The surface that this nanobody covered on its target, a bacterial peptidase A2 domain-containing protein, was built mostly from strands, with loops and helical segments alongside. It mixed hydrophobic side chains with arginines and aspartates, and offered backbone groups for hydrogen bonding.

The target sequence: MSIEFPLRQKRTPFGLVSDPKIPVTIRLLRGDRRYYFLLDTGADFSLAPRRLAHQVGLDWEQLRASQVIGVEQRGVNARVGRLPIRVGPLDFTVRCFFVDALRTPFILGRADFLDHLILHIDPSARRIILDDIP

The starting nanobody: QVQLQESGGGLEQPGGSLRLSCATSGVGLRILTQGWYRQAPGKQRELVATFSLFGTTKYADFVEGRFTISRDNAKNTVYLQMNGLRPEDTAVYYCHATGFPRNSVDINDYWGQGTQVTVSS

The two are predicted to dock like this:
Amino acid sequence: MSIEFPLRQKRTPFGLVSDPKIPVTIRLLRGDRRYYFLLDTGADFSLAPRRLAHQVGLDWEQLRASQVIGVEQRGVNARVGRLPIRVGPLDFTVRCFFVDALRTPFILGRADFLDHLILHIDPSARRIILDDIP
Amino acid sequence: QVQLQESGGGLEQPGGSLRLSCATSGVGLRILTQGWYRQAPGKQRELVATFSLFGTTKYADFVEGRFTISRDNAKNTVYLQMNGLRPEDTAVYYCHATGFPRNSVDINDYWGQGTQVTVSS
């Protein structure tokens, strides 16, 4: 089974670059909401802001505290929990670090997601393909 | 202390119908999937139907469109409507859920005690 998304570009002060984000549906306590997550093969685990843990009903005070996960997140407070997500027609439940920092990106990493599929980033076709999904 | 309570089993004729119910109780659990398994004597427990948190449903091939899984969110109850019953549907039907505590990364399985469905030959 495969799922395709458009591969968009983003503007930077140094030109256009590919922006491999996909729409992800998350069930908040108040209802489903769509978020765009960056696909990051360099991330061991997914990342999201602390506020999302509250919005999905996790018990922040009792989540396991964690240390730095990768270079970009060095020296910030984080806690690890499960985040159920929908990507296209498929459901995943990823381990996610909820980060207590002002500008936390939304990232899908390898654990519980990229390790279970083949990722194609095709700039010439302007497509992201998630392939060989079980 | 998550509890799954099945009801609605019983004896039925071939071609008949039954509706199984599974009520979920307990605090602190986020449910990811919920559904039904069955086990006939001397056989392995097998999937019948499931649905996910986001509403995706899956059915075993042997269901052949005869069973329908549904949910009443207000009652935290999942149903299995069984139509066109056959003698080979005779089994103990188990409610099943997967989920995780809101304070943990551990995904666990939860099982009900089972309800007997018997379809006479």
């Amino acid at each position: 089974m495969s799922i395709e998304f458009p591969l968009r570009q983003k503007r930077t002060p140094f030109g256009l670059v590919s922006d491999p984000k996909i729409p992800v549906t998350i069930r908040l306590l108040r209802g489903d909401r769509r978020y765009y997550f960056l696909l990051d093969t360099g991330a061991d685990f997914s990342l999201a802001p602390r506020r999302l843990a509250h919005q999905v009903g996790l018990d922040w005070e009792q989540l396991r505290a964690s240390q730095v996960i990768g270079v970009e997140q060095r020296g910030v407070n984080a806690r690890v929990g499960r985040l159920p997500i929908r990507v296209g027609p498929l459901d995943f439940t990823v381990r996610c670090f909820f980060v207590d920092a002002l500008r936390t990106p939304f990232i899908l990493g390898r654990a519980d997601f990229l390790d279970h599929l083949i990722l194609h980033i095709d700039p010439s076709a302007r497509r992201i393909i998630l392939d060989d999904i079980p | 202390q998550v509890q799954l309570q099945e009801s609605g089993g019983g004896l039925e004729q071939p071609g008949g119908s039954l509706r199984l119910s599974c009520a979920t109780s307990g605090v602190g659990l986020r449910i990811l999937t919920q559904g039904w398994y069955r086990q006939a004597p001397g056989k392995q427990r097998e999937l019948v139907a499931t649905f996910s948190l986001f509403g995706t449903t899956k059915y075993a091939d042997f269901v052949e469109g005869r069973f329908t899984i549904s949910r009443d969110n207000a009652k935290n109850t999942v149903y299995l409507q069984m139509n066109g019953l056959r003698p080979e549907d005779t089994a103990v039907y188990y409610c099943h859920a997967t989920g995780f505590p809101r304070n943990s990364v551990d995904i666990n399985d939860y099982w009900g005690q089972g309800t007997q469905v018997t379809v006479s030959s």

Residues are numbered sequentially along each chain, not by an antibody convention. All structures and outcomes here were computed, and none was tested by experiment.

At the start, the binder's CDR2 lay against the target's strands, with F54 among the residues around R27 and P84. From CDR1, L32 touched target P84 and T93, while CDR3 stretched from target L58 and Q62 across to R82 and R95.

The first design made the CDR3 substitution N103→I, which was expected to reduce affinity sharply. The asparagine had rested against target Q62 and hydrogen-bonded to it, whereas the isoleucine variant could not be placed reliably. A branched hydrophobic side chain may have suited this polar spot poorly. The starting sequence remained the best design so far.

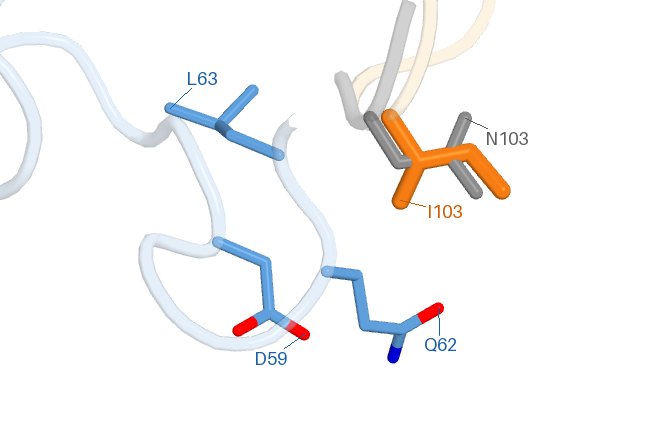
N103→I near target D59, Q62 and L63, with the old side chain in gray, the new one in orange and target residues in blue. Here and below, any dashes link polar atoms that lie close in one sampled model; the text goes by what most predictions agree on, which may be fewer bonds.

T56→V, in CDR2, was also expected to reduce affinity greatly and was discarded. The binder's threonine had hydrogen-bonded to target R86, and with valine no dependable binding mode emerged. Valine has nearly the shape of threonine but carries a methyl in place of the hydroxyl, so the hydroxyl was probably what mattered.

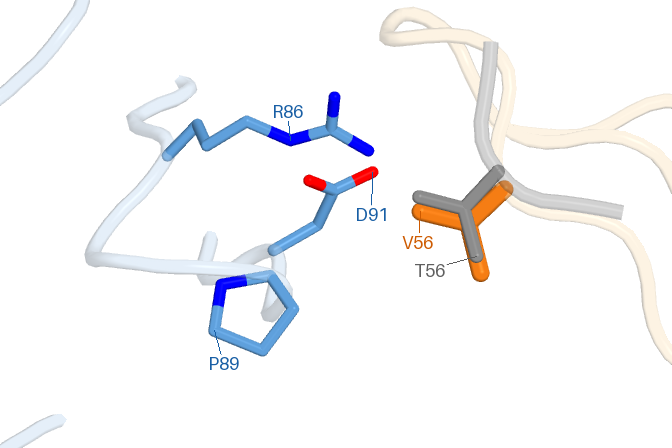
T56→V beside target R86, P89 and D91.

The next design combined L32→E, F54→E and R102→M, one in each CDR, and was dropped with a large expected reduction in affinity. Binder L32 and F54 had both covered target P84, and R102 had lain against target L58, but the new complex was too uncertain to read. Burying carboxylates in place of hydrophobic groups is usually costly, although no single substitution could be blamed.

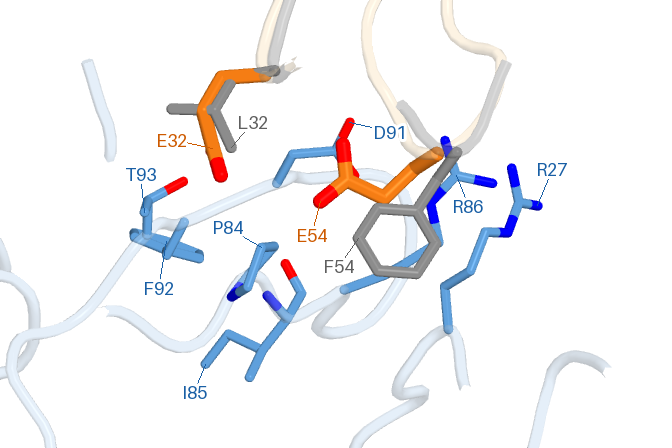
F54→E and L32→E, laid onto the earlier design's pose, near target R27, P84, R86 and T93.

On its own, R102→L in CDR3 was expected to enhance affinity, and it became the best design so far. Leucine kept the contact with target L58, a natural hydrophobic partner, and binder F100 gained one with target T93. However, the backbone hydrogen bond to target D59 disappeared, as did the bond from binder N103 to target Q62. Better packing may have outweighed these losses.

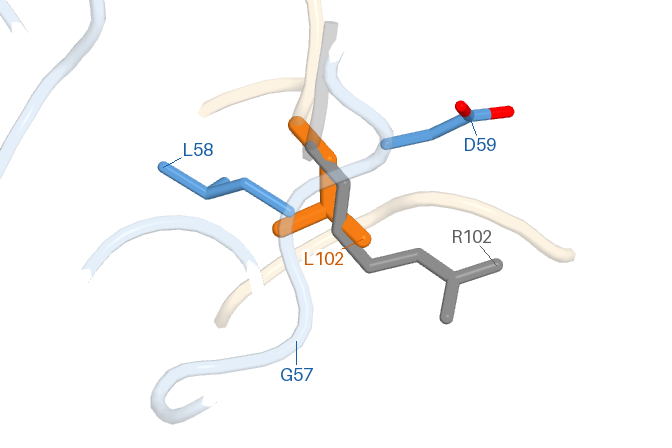
R102→L next to target G57, L58 and D59.

Adding F54→M in CDR2 brought a steep expected reduction in affinity, so phenylalanine stayed. Its ring had nestled among target T25, I26, P84, I85, R86 and D91, with its backbone hydrogen-bonded to R86. The methionine variant had no trustworthy placement, suggesting that a flexible hydrophobic chain could not stand in for a flat, rigid ring.

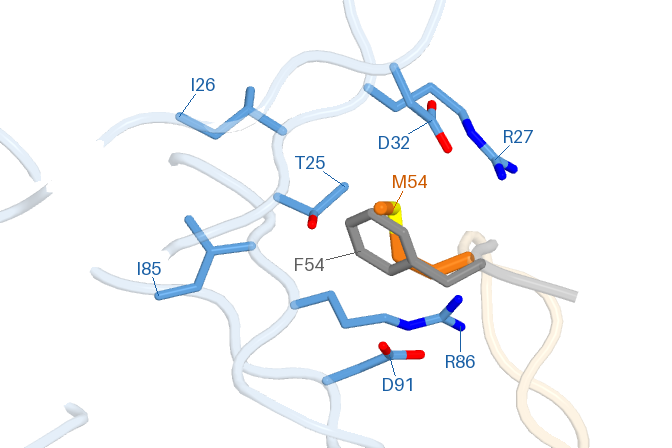
F54→M among target T25, I26, R27, I85, R86 and D91.

L32→V, P101→F and the reversion L102→R came together and were expected to enhance affinity. The restored arginine lay along target L58 and D59, regained the backbone bond to D59, formed a salt bridge with it and hydrogen-bonded to the backbone of G57. In CDR1, valine kept target T93 but lost P84, and elsewhere binder T56 gained a bond to target D91. Binder F101 made no lasting contact. This became the best design so far. Since it differed from the start only by V32 and F101, one or both presumably gave the arginine a more favorable setting.

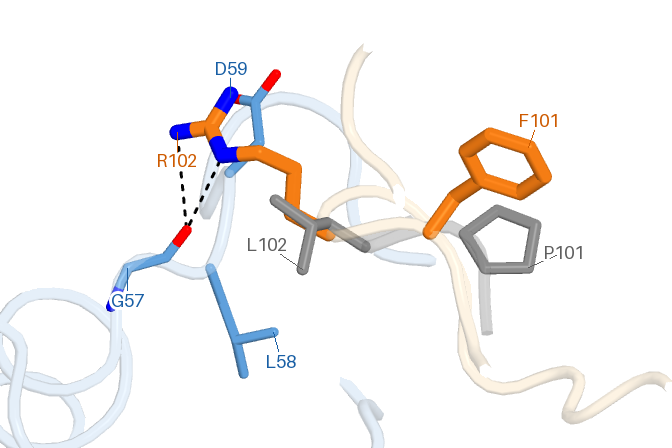
L102→R and P101→F with target G57, L58 and D59.

Pairing T33→V in CDR1 with N103→S in CDR3 was expected to enhance affinity further, and both were carried forward. Binder position 33 had no stable contact before or after, and serine rested against target Q62 as asparagine had. Binder V32 now reached target P84. A small adjustment of the loops was plausible, but the credit could not be divided between the substitutions.

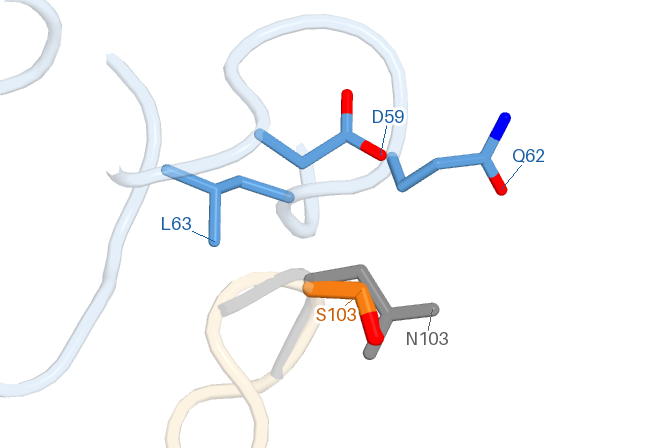
N103→S near target D59, Q62 and L63.

The CDR3 reversions F101→P and S103→N were together expected to reduce affinity greatly, and neither was kept. Asparagine hydrogen-bonded to target Q62 and the backbone of D59, and also touched L63. Its neighbor R102, however, lost both its packing and its backbone bond with D59. Binder position 101 still had no steady partner, so any effect of proline was probably on loop shape. One residue's new bonds evidently did not guarantee a better interface.

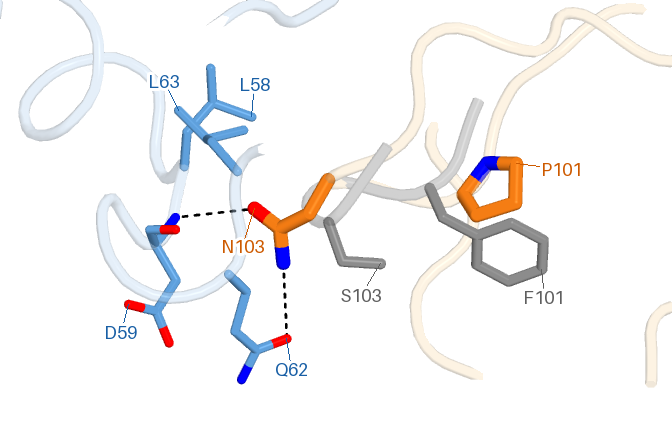
S103→N and F101→P with target L58, D59, Q62 and L63.

With R102→Y, a large reduction in affinity was expected, and arginine was retained. Tyrosine still touched target L58 but gave up the interactions with G57 and D59, and binder S103 came away from target Q62. Leucine had earlier done well with only the L58 contact, so the bulkier ring or the since-altered loop may have made the difference.

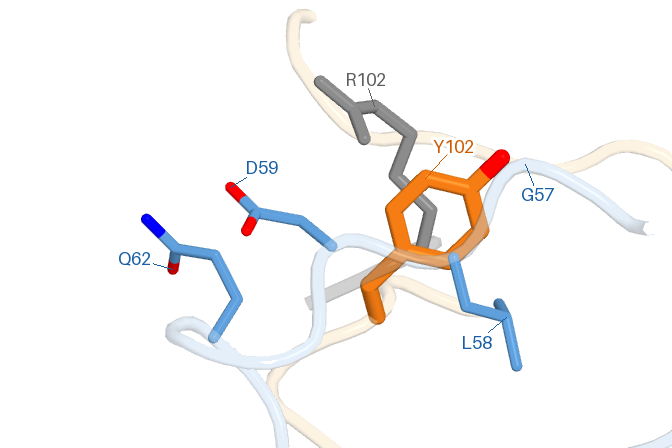
R102→Y beside target G57, L58, D59 and Q62.

Reverting V32→L and S103→N was expected to reduce affinity, leaving the best design so far unchanged. Leucine added target T93 to its contact with P84, but binder F100 lost T93, as though the two competed for it. Asparagine simply lay against target Q62. Both designs that restored N103 had fared worse, which hinted at a preference for serine without isolating it.

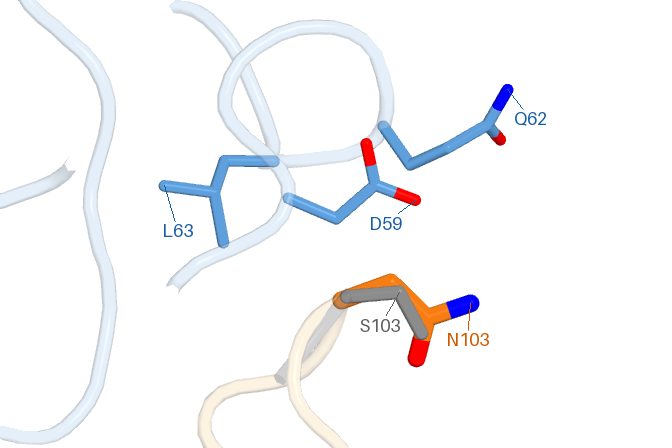
S103→N near target D59, Q62 and L63.

F100→Y and I107→L, both in CDR3, were expected to leave affinity about the same and were not adopted. Tyrosine kept the contacts with target R82 and P84, and leucine kept R82, but each lost T93. This patch seemed to tolerate conservative exchanges that preserved an aromatic ring and an aliphatic chain.

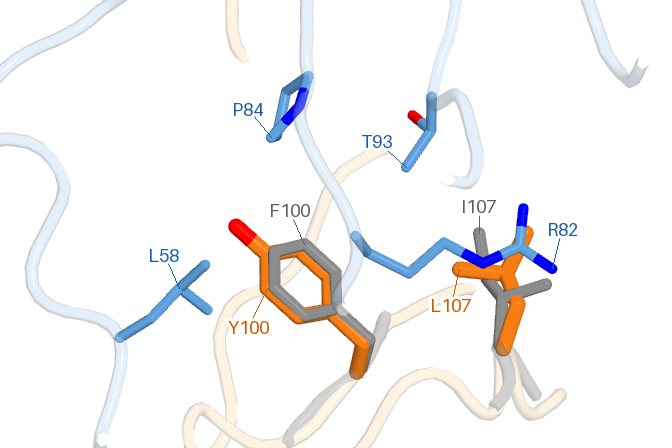
F100→Y and I107→L with target L58, R82, P84 and T93.

A design carrying F54→Y in CDR2 and S104→G in CDR3 was expected to reduce affinity and was set aside. Tyrosine kept the phenylalanine's contacts and added hydrogen bonds to the backbone of target T25, R27 and P84. Glycine, like serine, only grazed target L63, G81 and R82. Elsewhere, binder R30 gained a bond to the backbone of target R27, and V105 traded target V80 for R82, while binder R102 and I107 lost packing against D59 and T93, respectively. The contacts did not clearly explain the result, though burying a hydroxyl or loosening the loop with glycine could each carry a cost.

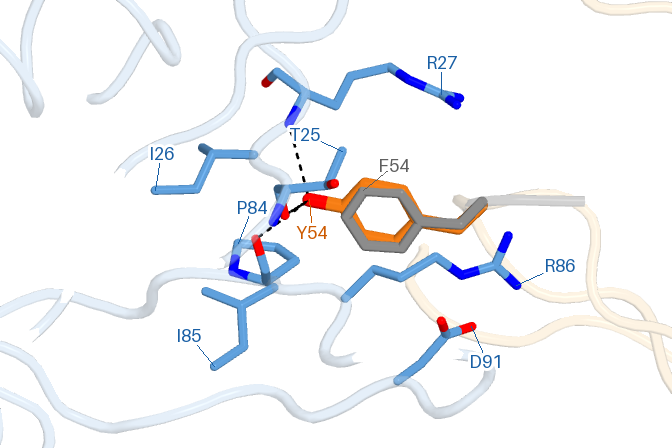
F54→Y among target T25, I26, R27, P84, I85, R86 and D91.

S52→Y and L53→E in CDR2, with F100→Q in CDR3, were expected to reduce affinity severely, and none was kept. Serine had hydrogen-bonded to target D91, while leucine and phenylalanine had both leaned on target P84. No convincing complex was predicted. Crowding near D91 and the loss of hydrophobic cover over P84 were both possible causes.

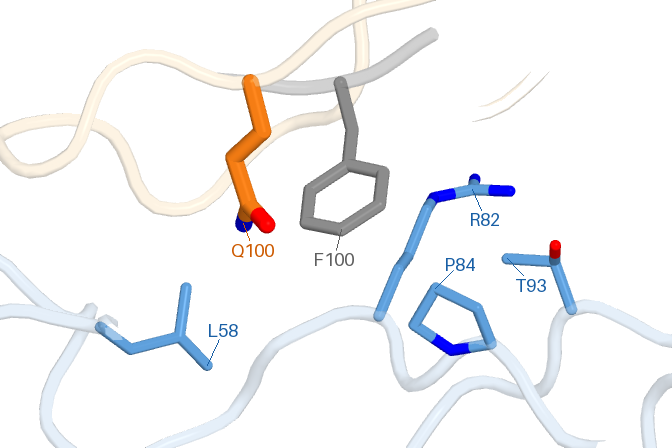
F100→Q near target L58, R82, P84 and T93.

For T56→R in CDR2 with S104→Y in CDR3, the expected reduction in affinity was again large, and the pair was rejected. The nanobody's position became uncertain. Arginine would have put a positive charge beside target R86, the threonine's former partner, and tyrosine may have been too large where serine only brushed the surface.

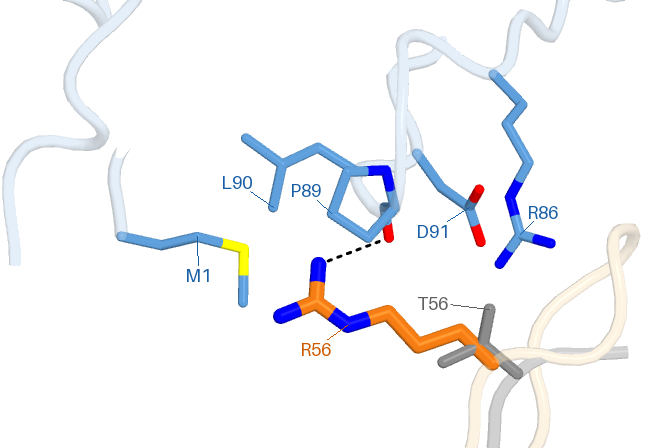
T56→R with target M1, R86, P89, L90 and D91.

F54→L in CDR2, joined by F100→L and S104→H in CDR3, was expected to reduce affinity strongly and was not retained. The phenylalanines had both met target P84, and no reliable placement was found for the variant. Leucines may have been too small to replace the rings, although the histidine could also have contributed.

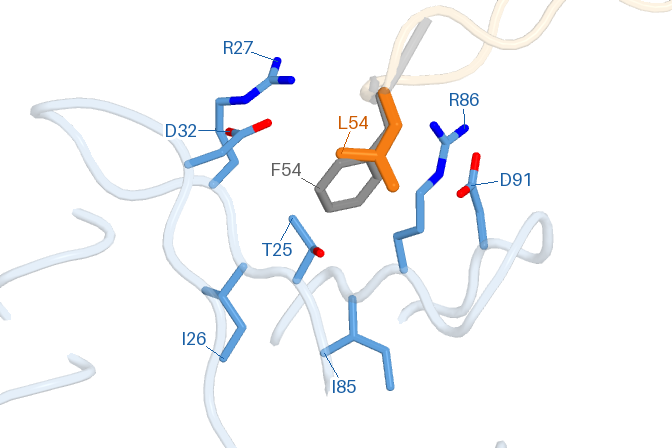
F54→L, laid onto the earlier design's pose, near target T25, I26, R27, I85, R86 and D91.

The best design overall therefore carried L32→V, T33→V, P101→F and N103→S. Together these were expected to enhance affinity greatly over the start, and the interface was predicted with moderate confidence.

Its sequence: QVQLQESGGGLEQPGGSLRLSCATSGVGLRIVVQGWYRQAPGKQRELVATFSLFGTTKYADFVEGRFTISRDNAKNTVYLQMNGLRPEDTAVYYCHATGFFRSSVDINDYWGQGTQVTVSS

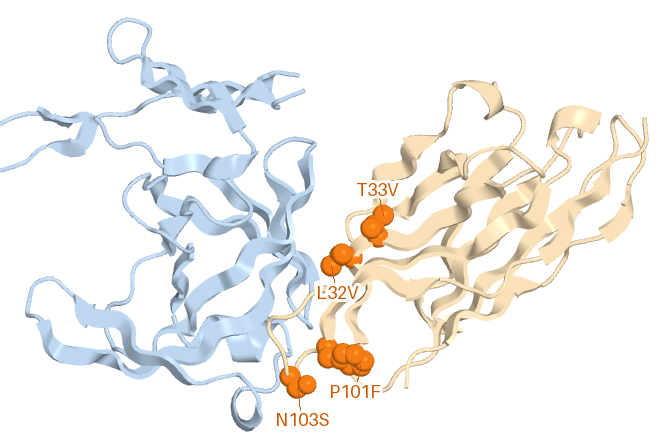
The whole final complex, with the target in pale blue, the binder in pale orange and the side chains that differ from the start as orange spheres.

Against this target, the predictions favored hydrophobic cover around target P84, bordered by hydrogen bonds. In the binder, that meant phenylalanine at 54, an aromatic ring at 100 and aliphatic side chains at 32, 53, 105 and 107. At the border, they favored the binder's small hydroxyl residues S52 and T56 facing target D91 and R86. In the final CDR3, they favored R102 along target G57 to D59, flanked by F101 and a small polar S103, though those neighbors were only introduced in combinations. They disfavored methionine at binder position 54, loss of the hydroxyl at 56, tyrosine at 102 and isoleucine at 103, as well as combinations that put charged or strongly polar side chains over the hydrophobic center.